The target was protein Thf1 from Cyanophyceae.

Target sequence: MNPVRTLSATKAAFFSAYPRPINAVYRRVVEELLVELHLTTVNSTFVYDPFFALGLVTLYDGLMEAYHPPEQREAIFNALCKALHLKPEVLRKNARDLLELMGSGDPRQRLDLLCLKPEAEDVGGLKAILERMTQPPYAYSRVLAVGLYTAYEVVAKSLYEEPEERTRRFLENVVSKLPFSTERVRKDLELYRSSLDRMKQARAVVEEMVKAARRQQERRQSAASLPETSLGDPSKPGS

Starting nanobody sequence: DVQLVESGGGLVQPGGSLRLSCAASESTFSDYVMAWYRQGPGEQRELVAVINIDGSTNYADSVKGRFTISRDNAKNMVYLLMSNLRPEDTAVYYCNRIFRTPWGQGTQVTVSS

Modelled complex:
């Protein structure tokens, strides 16, 4: 029997894999995600599946959307996965393949499969994965809920225009067929959306600060093309 | 960029048995949900069997009780043991990672008296 990984060991593995500073706006979000994923993946009843992969990729890419440069965003993702004993390329391939399946063919047929309708014939193995979720043990997580909802949204957007209606139908017709609490899923999706909103607001603040700094730089560069009559600003070396 | 090579097909009489093998060019099958598919003459490709990462399995109704999917992670292999074969099982059989689009060449199974 292998010992269960401790949270402190997971954190140490993450910071060993990504020893560089993380932008302060994103540091708490990354740490919160690391803790959540640690608790999810060390659960003895955790089952890795393509919906979990889609959920993780969707959650990470959404929260880190504005992280720049993209190479560091990907490096942080890779370090997160390494600390959790997950393979980032496998996660992304599973997520992409699932999205492509959901987006191909008849949206009604895909929806019927997500709803586990008895007469729906399996396409690509989608029904088989969902049926496995109905067989305990199968640990629930917010990441899985995000994955299920993201897959559902691919087809539901073409069938139902109102976002609140799509969420209600998801809970009533997809989640109801799985052994997960509808109220827990509702709450977790609200937390997910709230987290995305917080990151959008933080991004907007950072973008305004960058624009202000650029305007200040341009004013100083315009002044620097004239004879210099004052002591230089240490933050603007006269470039 | 995993290349998958199916083998073990052939001509067999009704009621016979055959074991198909699937090998990857890379040694990472253990990280994926794997499946066998088949495409008969003039038919669309259909799912036959699935093996999850945790080893649990699922089968198409047409093959339940006759076919067994298994995996050997040490050898990086996936197998399909086919028993009590029928003429309608005649098809090209493909192994793939679930939902993946690129297909290998497959292996022909022909059930004929």
């Amino acid at each position: 029997m292998n010992p269960v990984r401790t949270l402190s060991a997971t954190k140490a593995a993450f910071f060993s894999a990504y020893p560089r500073p993380i932008n302060a706006v994103y540091r708490r979000v990354v740490e919160e995600l690391l803790v959540e994923l640690h608790l999810t993946t060390v659960n003895s009843t955790f089952v890795y599946d393509p919906f979990f992969a889609l959920g993780l990729v969707t959650l990470y890419d959404g929260l880190m959307e504005a992280y720049h440069p993209p190479e560091q965003r990907e490096a942080i993702f890779n370090a997160l996965c390494k600390a959790l004993h997950l393979k980032p390329e496998v996660l992304r391939k599973n997520a992409r393949d699932l999205l492509e399946l959901m987006g191909s063919g008849d949206p009604r047929q895909r929806l019927d499969l997500l709803c586990l309708k008895p007469e729906a014939e399996d396409v690509g193995g989608l029904k088989a994965i969902l049926e496995r979720m109905t067989q305990p043990p199968y640990a629930y997580s917010r990441v899985l809920a995000v994955g299920l909802y993201t897959a559902y949204e691919v087809v539901a957007k073409s069938l139902y225009e109102e976002p609140e209606e799509r969420t209600r139908r998801f809970l009533e017709n997809v989640v109801s067929k799985l052994p997960f609490s509808t109220e827990r899923v509702r709450k977790d999706l609200e937390l997910y959306r709230s987290s995305l909103d917080r990151m959008k607001q933080a991004r907007a603040v950072v973008e305004e600060m960058v624009k202000a700094a650029r305007r200040q730089q341009e004013r100083r560069q315009s002044a620097a093309s004239l004879p210099e009559t004052s002591l230089g600003d240490p933050s603007k070396p006269g470039s | 960029d995993v290349q998958l090579v199916e083998s073990g097909g052939g001509l067999v009489q009704p009621g016979g048995s055959l074991r198909l093998s699937c090998a990857a060019s890379e040694s990472t099958f253990s990280d994926y949900v794997m499946a066998w598919y088949r495409q008969g003459p003039g038919e669309q490709r259909e799912l036959v069997a699935v093996i999850n990462i945790d080893g649990s399995t699922n089968y198409a109704d047409s093959v339940k009780g006759r076919f067994t999917i298994s995996r050997d992670n040490a050898k990086n292999m996936v197998y399909l043991l086919m028993s009590n074969l029928r003429p309608e099982d005649t098809a090209v059989y493909y192994c793939n990672r679930i939902f993946r689009t690129p297909w290998g060449q497959g292996t022909q199974v022909t059930v004929s008296s």

All structures and outcomes here were computed from predicted binding interfaces, not measured.

## Mutant 1

Asp31→Gln/Asp54→Glu/Ser56→Tyr altered three polar binder residues. Asp31 in CDR1 had formed a salt bridge with target Lys87, while in CDR2, Asp54 had salt-bridged and Ser56 hydrogen-bonded to target Arg132. The predicted interaction lost strength against the starting design, which remained the parent sequence. The binder docked differently, with Glu54 at target Ser181 and Thr182, and Tyr56 at target Thr182 and Glu183. The original polar contacts may have helped specify the site.

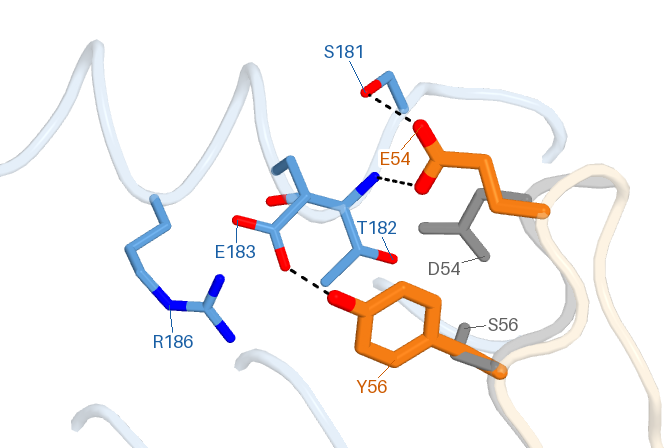
Asp54→Glu/Ser56→Tyr near target Ser181, Thr182 and Glu183, with the old binder overlaid on the new pose (old side chains gray, new orange, target blue). Dashes in these pictures mark polar contacts in a single prediction; the text goes by what most predictions agree on, which may be fewer bonds.

## Mutant 2

Tyr32→Gln/Asp54→Phe/Phe99→Leu replaced the acid facing target Arg132 and two aromatics. Tyr32 had rested on target Val90 and Asn94, and Phe99 in CDR3 among target Pro50, Asp97, Leu98, Leu101, Gly124 and Leu126. The predicted outcome was a large loss of engagement. No reliable complex emerged, and no single change could be blamed.

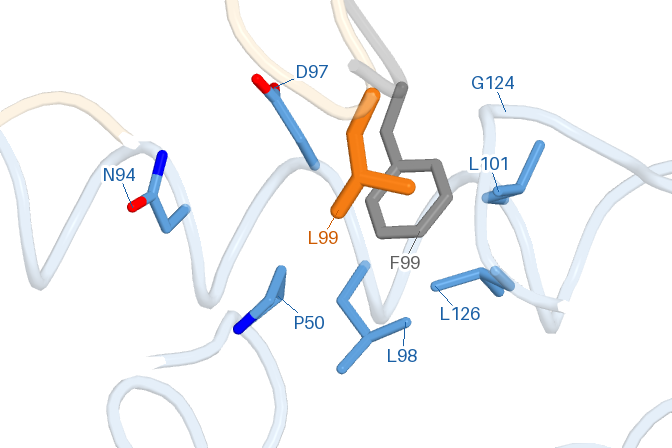
Phe99→Leu with target Pro50, Leu98, Leu101 and Leu126.

## Mutant 3

Asp31→Ala/Tyr32→Leu/Asn58→Arg changed the CDR1 pair touching target Lys87, Val90 and Asn94, plus a CDR2 contact with target Ala128. The computed effect on binding was strongly detrimental. Docking became uncertain, perhaps because a salt bridge and an aromatic surface disappeared together.

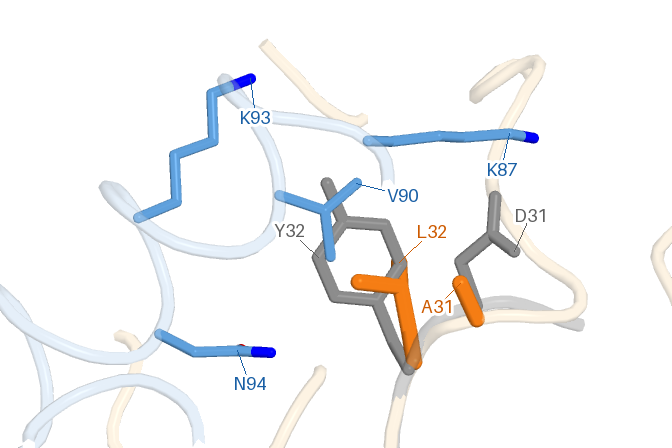
Asp31→Ala/Tyr32→Leu overlaid on the parent pose, near target Lys87, Val90 and Asn94.

## Mutant 4

Ile53→Val shortened a CDR2 side chain lying against target Tyr48. It seemed to help predicted binding and entered the parent sequence. Valine kept that contact, while binder Glu26 gained a salt bridge to target Lys93 and binder Thr28 met target Val90. The benefit may have been indirect, since the local contact did not explain it.

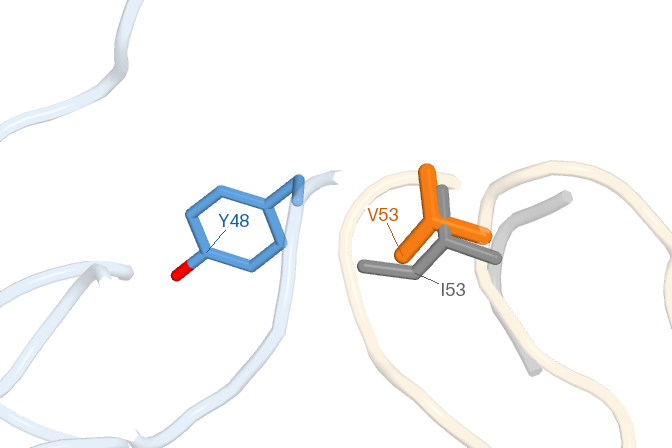
Ile53→Val beside target Tyr48.

## Mutant 5

Phe99→Met put a flexible chain in place of the ring lodged among target Pro50, Leu98, Leu101 and Leu126. The mutant was modelled as a severely compromised binder. It had no dependable pose, suggesting that the ring mattered in this sequence background.

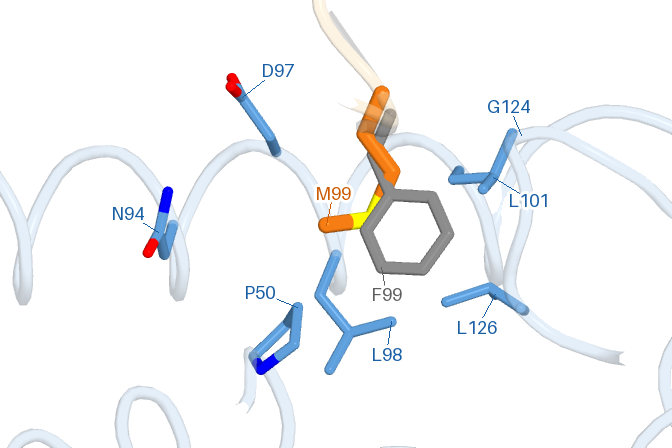
Phe99→Met with target Pro50, Leu98, Leu101 and Leu126.

## Mutant 6

Asp31→Ser/Tyr32→Phe/Ile98→Ala removed the charge facing target Lys87, the hydroxyl of the ring on target Val90 and Asn94, and CDR3 bulk against target Gly125 and Ile129. The predicted interaction gained strength, and all three changes were carried forward.

Ser31 touched target Val90 and made a backbone hydrogen bond to target Asn94, while Phe32 added packing against target Lys93. Ala98 only grazed target Gly124, which binder Tyr37 no longer reached, but binder Val50 and Asp54 gained packing. A less polar ring and a smaller CDR3 residue may have let the binder settle differently, though no change was isolated.

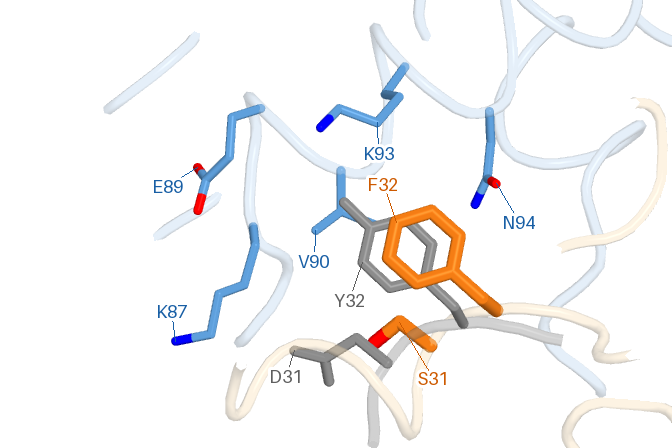
Asp31→Ser/Tyr32→Phe with target Lys87, Val90, Lys93 and Asn94.

## Mutant 7

Val53→Ala/Ser56→Val/Phe99→His altered the contact with target Tyr48, a marginal one with target Arg132, and the ring in the target's leucine-rich pocket. The result for predicted engagement was a heavy loss. No credible pose remained. Polar histidine plausibly suited the pocket poorly, although the other changes may have contributed.

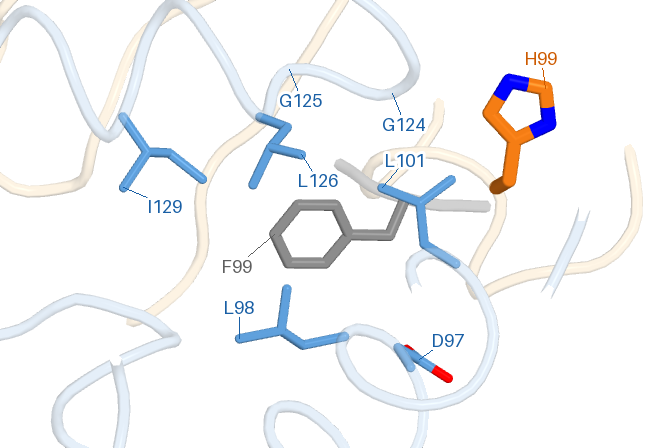
Phe99→His overlaid on the parent pose, among target Leu98, Leu101, Leu126 and Ile129.

## Mutant 8

Val50→Trp enlarged a CDR2 residue seated against target Gly125 and Ala128. Its effect on modelled binding was sharply detrimental. The binder could not be placed reliably, probably because this close approach left no room for an indole.

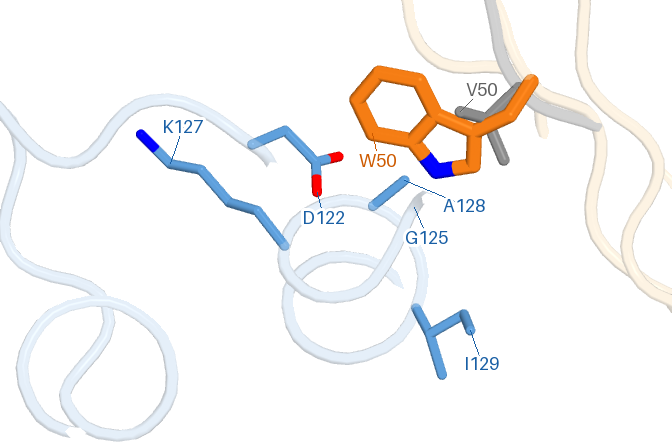
Val50→Trp overlaid on the parent pose, near target Gly125 and Ala128.

## Mutant 9

Asp54→Trp replaced the acid that touched target Val47 and paired with target Arg132. It appeared to hurt predicted binding badly. No convincing complex formed, which could reflect lost charge, added bulk or both.

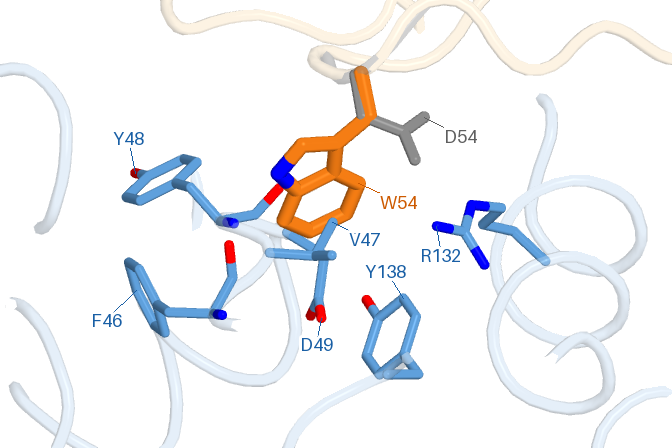
Asp54→Trp overlaid on the parent pose, near target Val47, Tyr48 and Arg132.

## Mutant 10

Asp54→Ala cut the same partner of target Val47 and Arg132 down to a methyl group. In prediction, the mutant behaved as a much poorer binder. Its pose was again unresolved. Since small and large replacements both failed, the missing carboxylate was the likeliest shared cause.

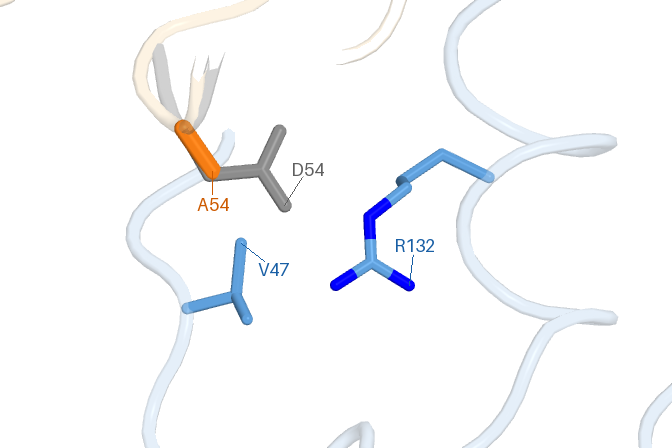
Asp54→Ala overlaid on the parent pose, beside target Val47 and Arg132.

## Mutant 11

Ser31→Asp/Val53→Ile/Phe99→Met restored two starting residues and changed the pocket occupant. Ser31 had contacted target Val90 and Asn94, Val53 target Tyr48, and Phe99 the pocket, with a backbone hydrogen bond to target Gly124. The computed interaction grew stronger, and this became the parent sequence.

Asp31 recovered the salt bridge to target Lys87 while keeping the backbone bond to target Asn94. Ile53 touched target Tyr48 and Asp49, and binder Asn52 gained a hydrogen bond to the backbone of target Ala128. Met99 lay against target Pro50, Asp97, Leu98 and Leu101, a narrower footprint than the ring's. Methionine had failed in mutant 5, so its acceptance here probably depended on the differences at binder positions 32, 53 and 98.

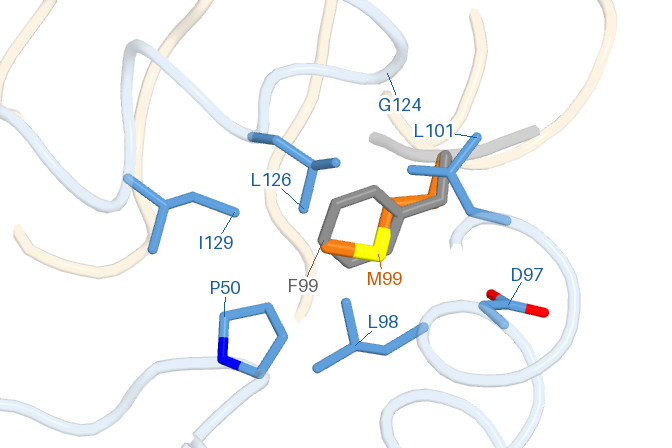
Phe99→Met with target Pro50, Asp97, Leu98 and Leu101.

## Mutant 12

Thr28→Asp/Asn52→Ile/Ser56→Arg changed residues that had met target Val90, the Ala128 backbone and Arg132, respectively. The predicted outcome was a loss. Asp28 paired with target Lys87, Ile52 traded a hydrogen bond for packing on target Ala128 and Arg132, and Arg56 hydrogen-bonded to target Gln135. Arg56 also lay near target Arg132, and repulsion may have offset the gains.

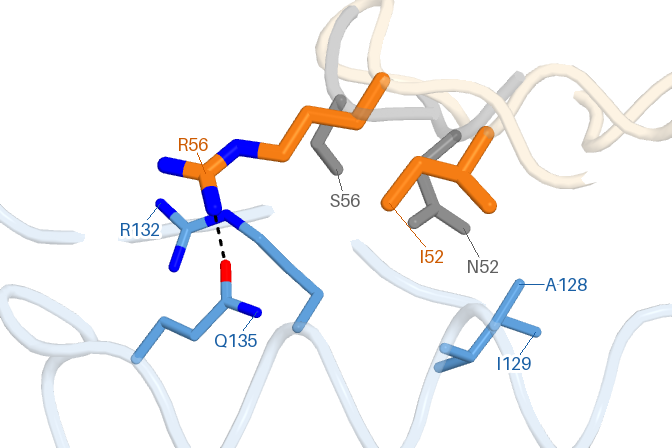
Asn52→Ile/Ser56→Arg with target Ala128, Arg132 and Gln135.

## Mutant 13

Asp31→Trp/Val50→Tyr/Ser56→Tyr put aromatics where smaller residues had met target Lys87, Gly125 and Arg132, among others. The effect on computed binding was very unfavorable. No trustworthy pose was found, consistent with the crowding suspected at binder position 50.

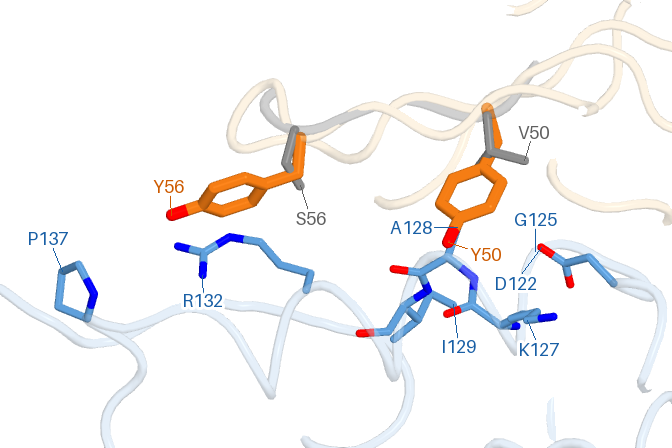
Val50→Tyr/Ser56→Tyr overlaid on the parent pose, near target Gly125, Ala128 and Arg132.

## Mutant 14

Asp31→Ser/Asn52→Ser/Ser56→Ala shrank the partners of target Lys87, Ala128 and Arg132. It seemed to harm predicted binding greatly, leaving the docking uncertain. Binder Ser31 had been tolerated earlier, so the other changes or the new background were probably involved.

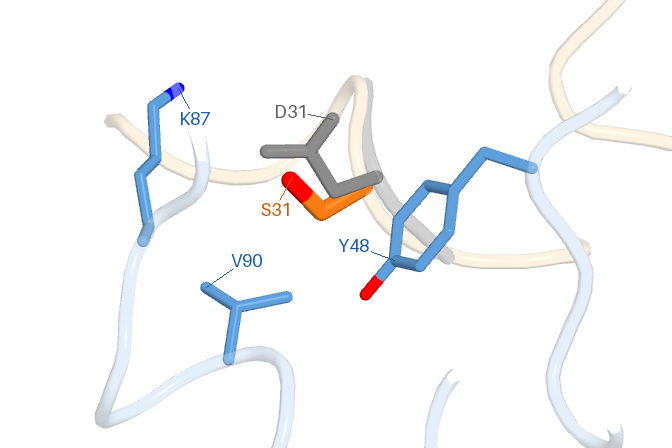
Asp31→Ser overlaid on the parent pose, near target Lys87 and Val90.

## Mutant 15

Ser56→Arg alone replaced the small residue resting on target Arg132. The mutant was modelled as a weaker binder than the parent sequence. Arg56 again hydrogen-bonded to target Gln135 but sat close to target Arg132, supporting repulsion as a cost in mutant 12 too.

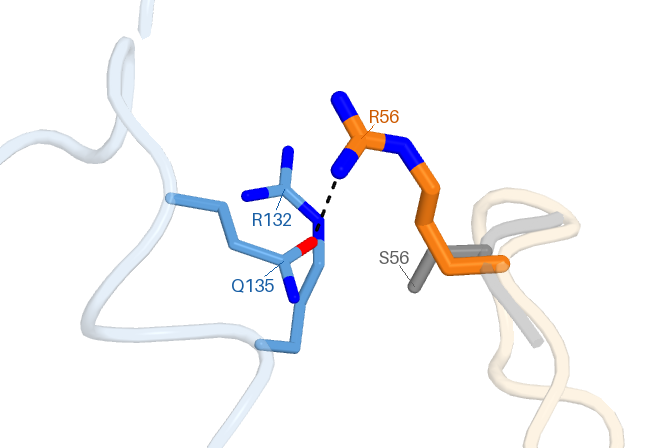
Ser56→Arg with target Arg132 and Gln135.

## Mutant 16

Phe32→Trp/Asn52→Asp/Asp54→Glu altered the ring on target Val90, Lys93 and Asn94, and the polar partners of target Ala128 and Arg132. The predicted interaction weakened greatly, with no reliable pose. Although the changes looked conservative, aspartate lacks asparagine's hydrogen-bond donor, and the two larger residues may have fitted poorly.

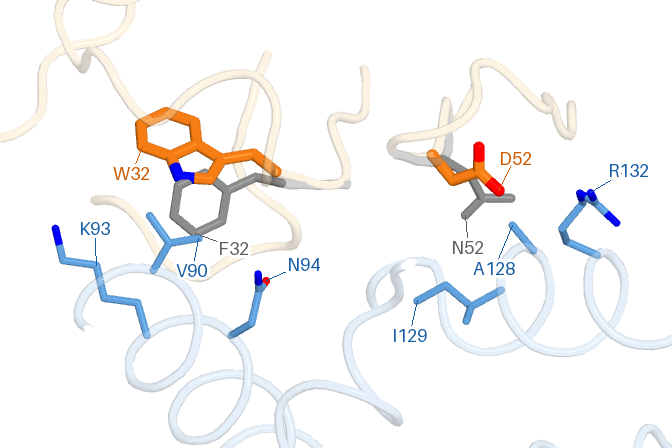
Phe32→Trp/Asn52→Asp overlaid on the parent pose, near target Val90, Asn94 and Ala128.

## Mutant 17

Val50→Arg/Asn52→Gln/Asp54→Gly changed the CDR2 residues contacting target Gly125, Ala128, Val47 and Arg132. The outcome for predicted engagement was a large loss. The binder had no well-defined placement, plausibly because bulk at position 50 came with loss of the acid at 54.

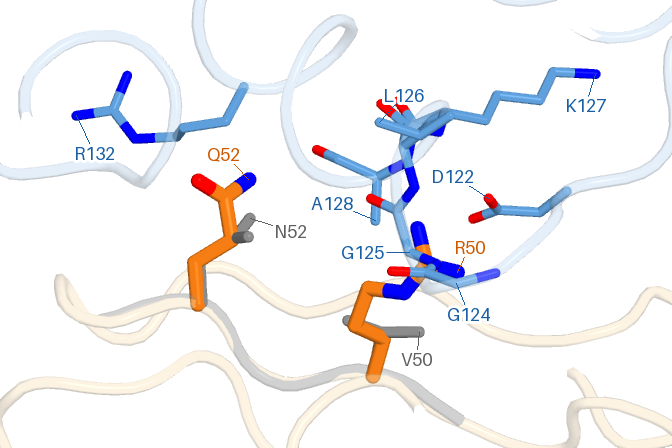
Val50→Arg/Asn52→Gln overlaid on the parent pose, near target Gly125, Ala128 and Arg132.

## What the predictions favored

Mutant 11 was the best design, differing from the start by Tyr32→Phe/Ile98→Ala/Phe99→Met. Its interface was confidently modelled, and its predicted binding was far better than the starting design's.

Final sequence: DVQLVESGGGLVQPGGSLRLSCAASESTFSDFVMAWYRQGPGEQRELVAVINIDGSTNYADSVKGRFTISRDNAKNMVYLLMSNLRPEDTAVYYCNRAMRTPWGQGTQVTVSS

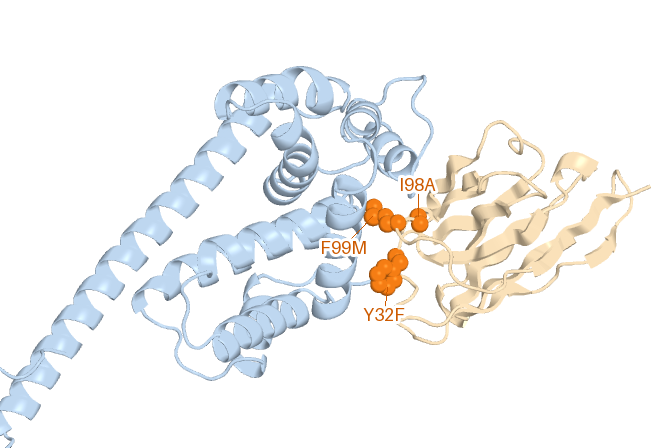
The final complex, with the target pale blue, the binder pale orange and the side chains of Tyr32→Phe/Ile98→Ala/Phe99→Met as orange spheres.

In CDR1, the predictions favored Asp31 facing target Lys87, though serine could serve, and Phe32 against target Val90, Lys93 and Asn94. In CDR3, they favored a hydrophobic residue at 99 for the target's Pro50, Leu98 and Leu101 pocket. Phenylalanine served in several backgrounds, methionine only alongside binder Phe32, Ile53 and Ala98. Binder Arg97 and Arg100 paired with target Asp97 but were never varied.

In CDR2, the predictions favored compact Val50 against target Gly125 and Ala128, a hydrogen-bond donor at 52, valine or isoleucine at 53 on target Tyr48, and especially Asp54 opposite target Arg132. The clearest things to avoid in the binder were bulk at 50, loss of aspartate at 54 and positive charge at 56.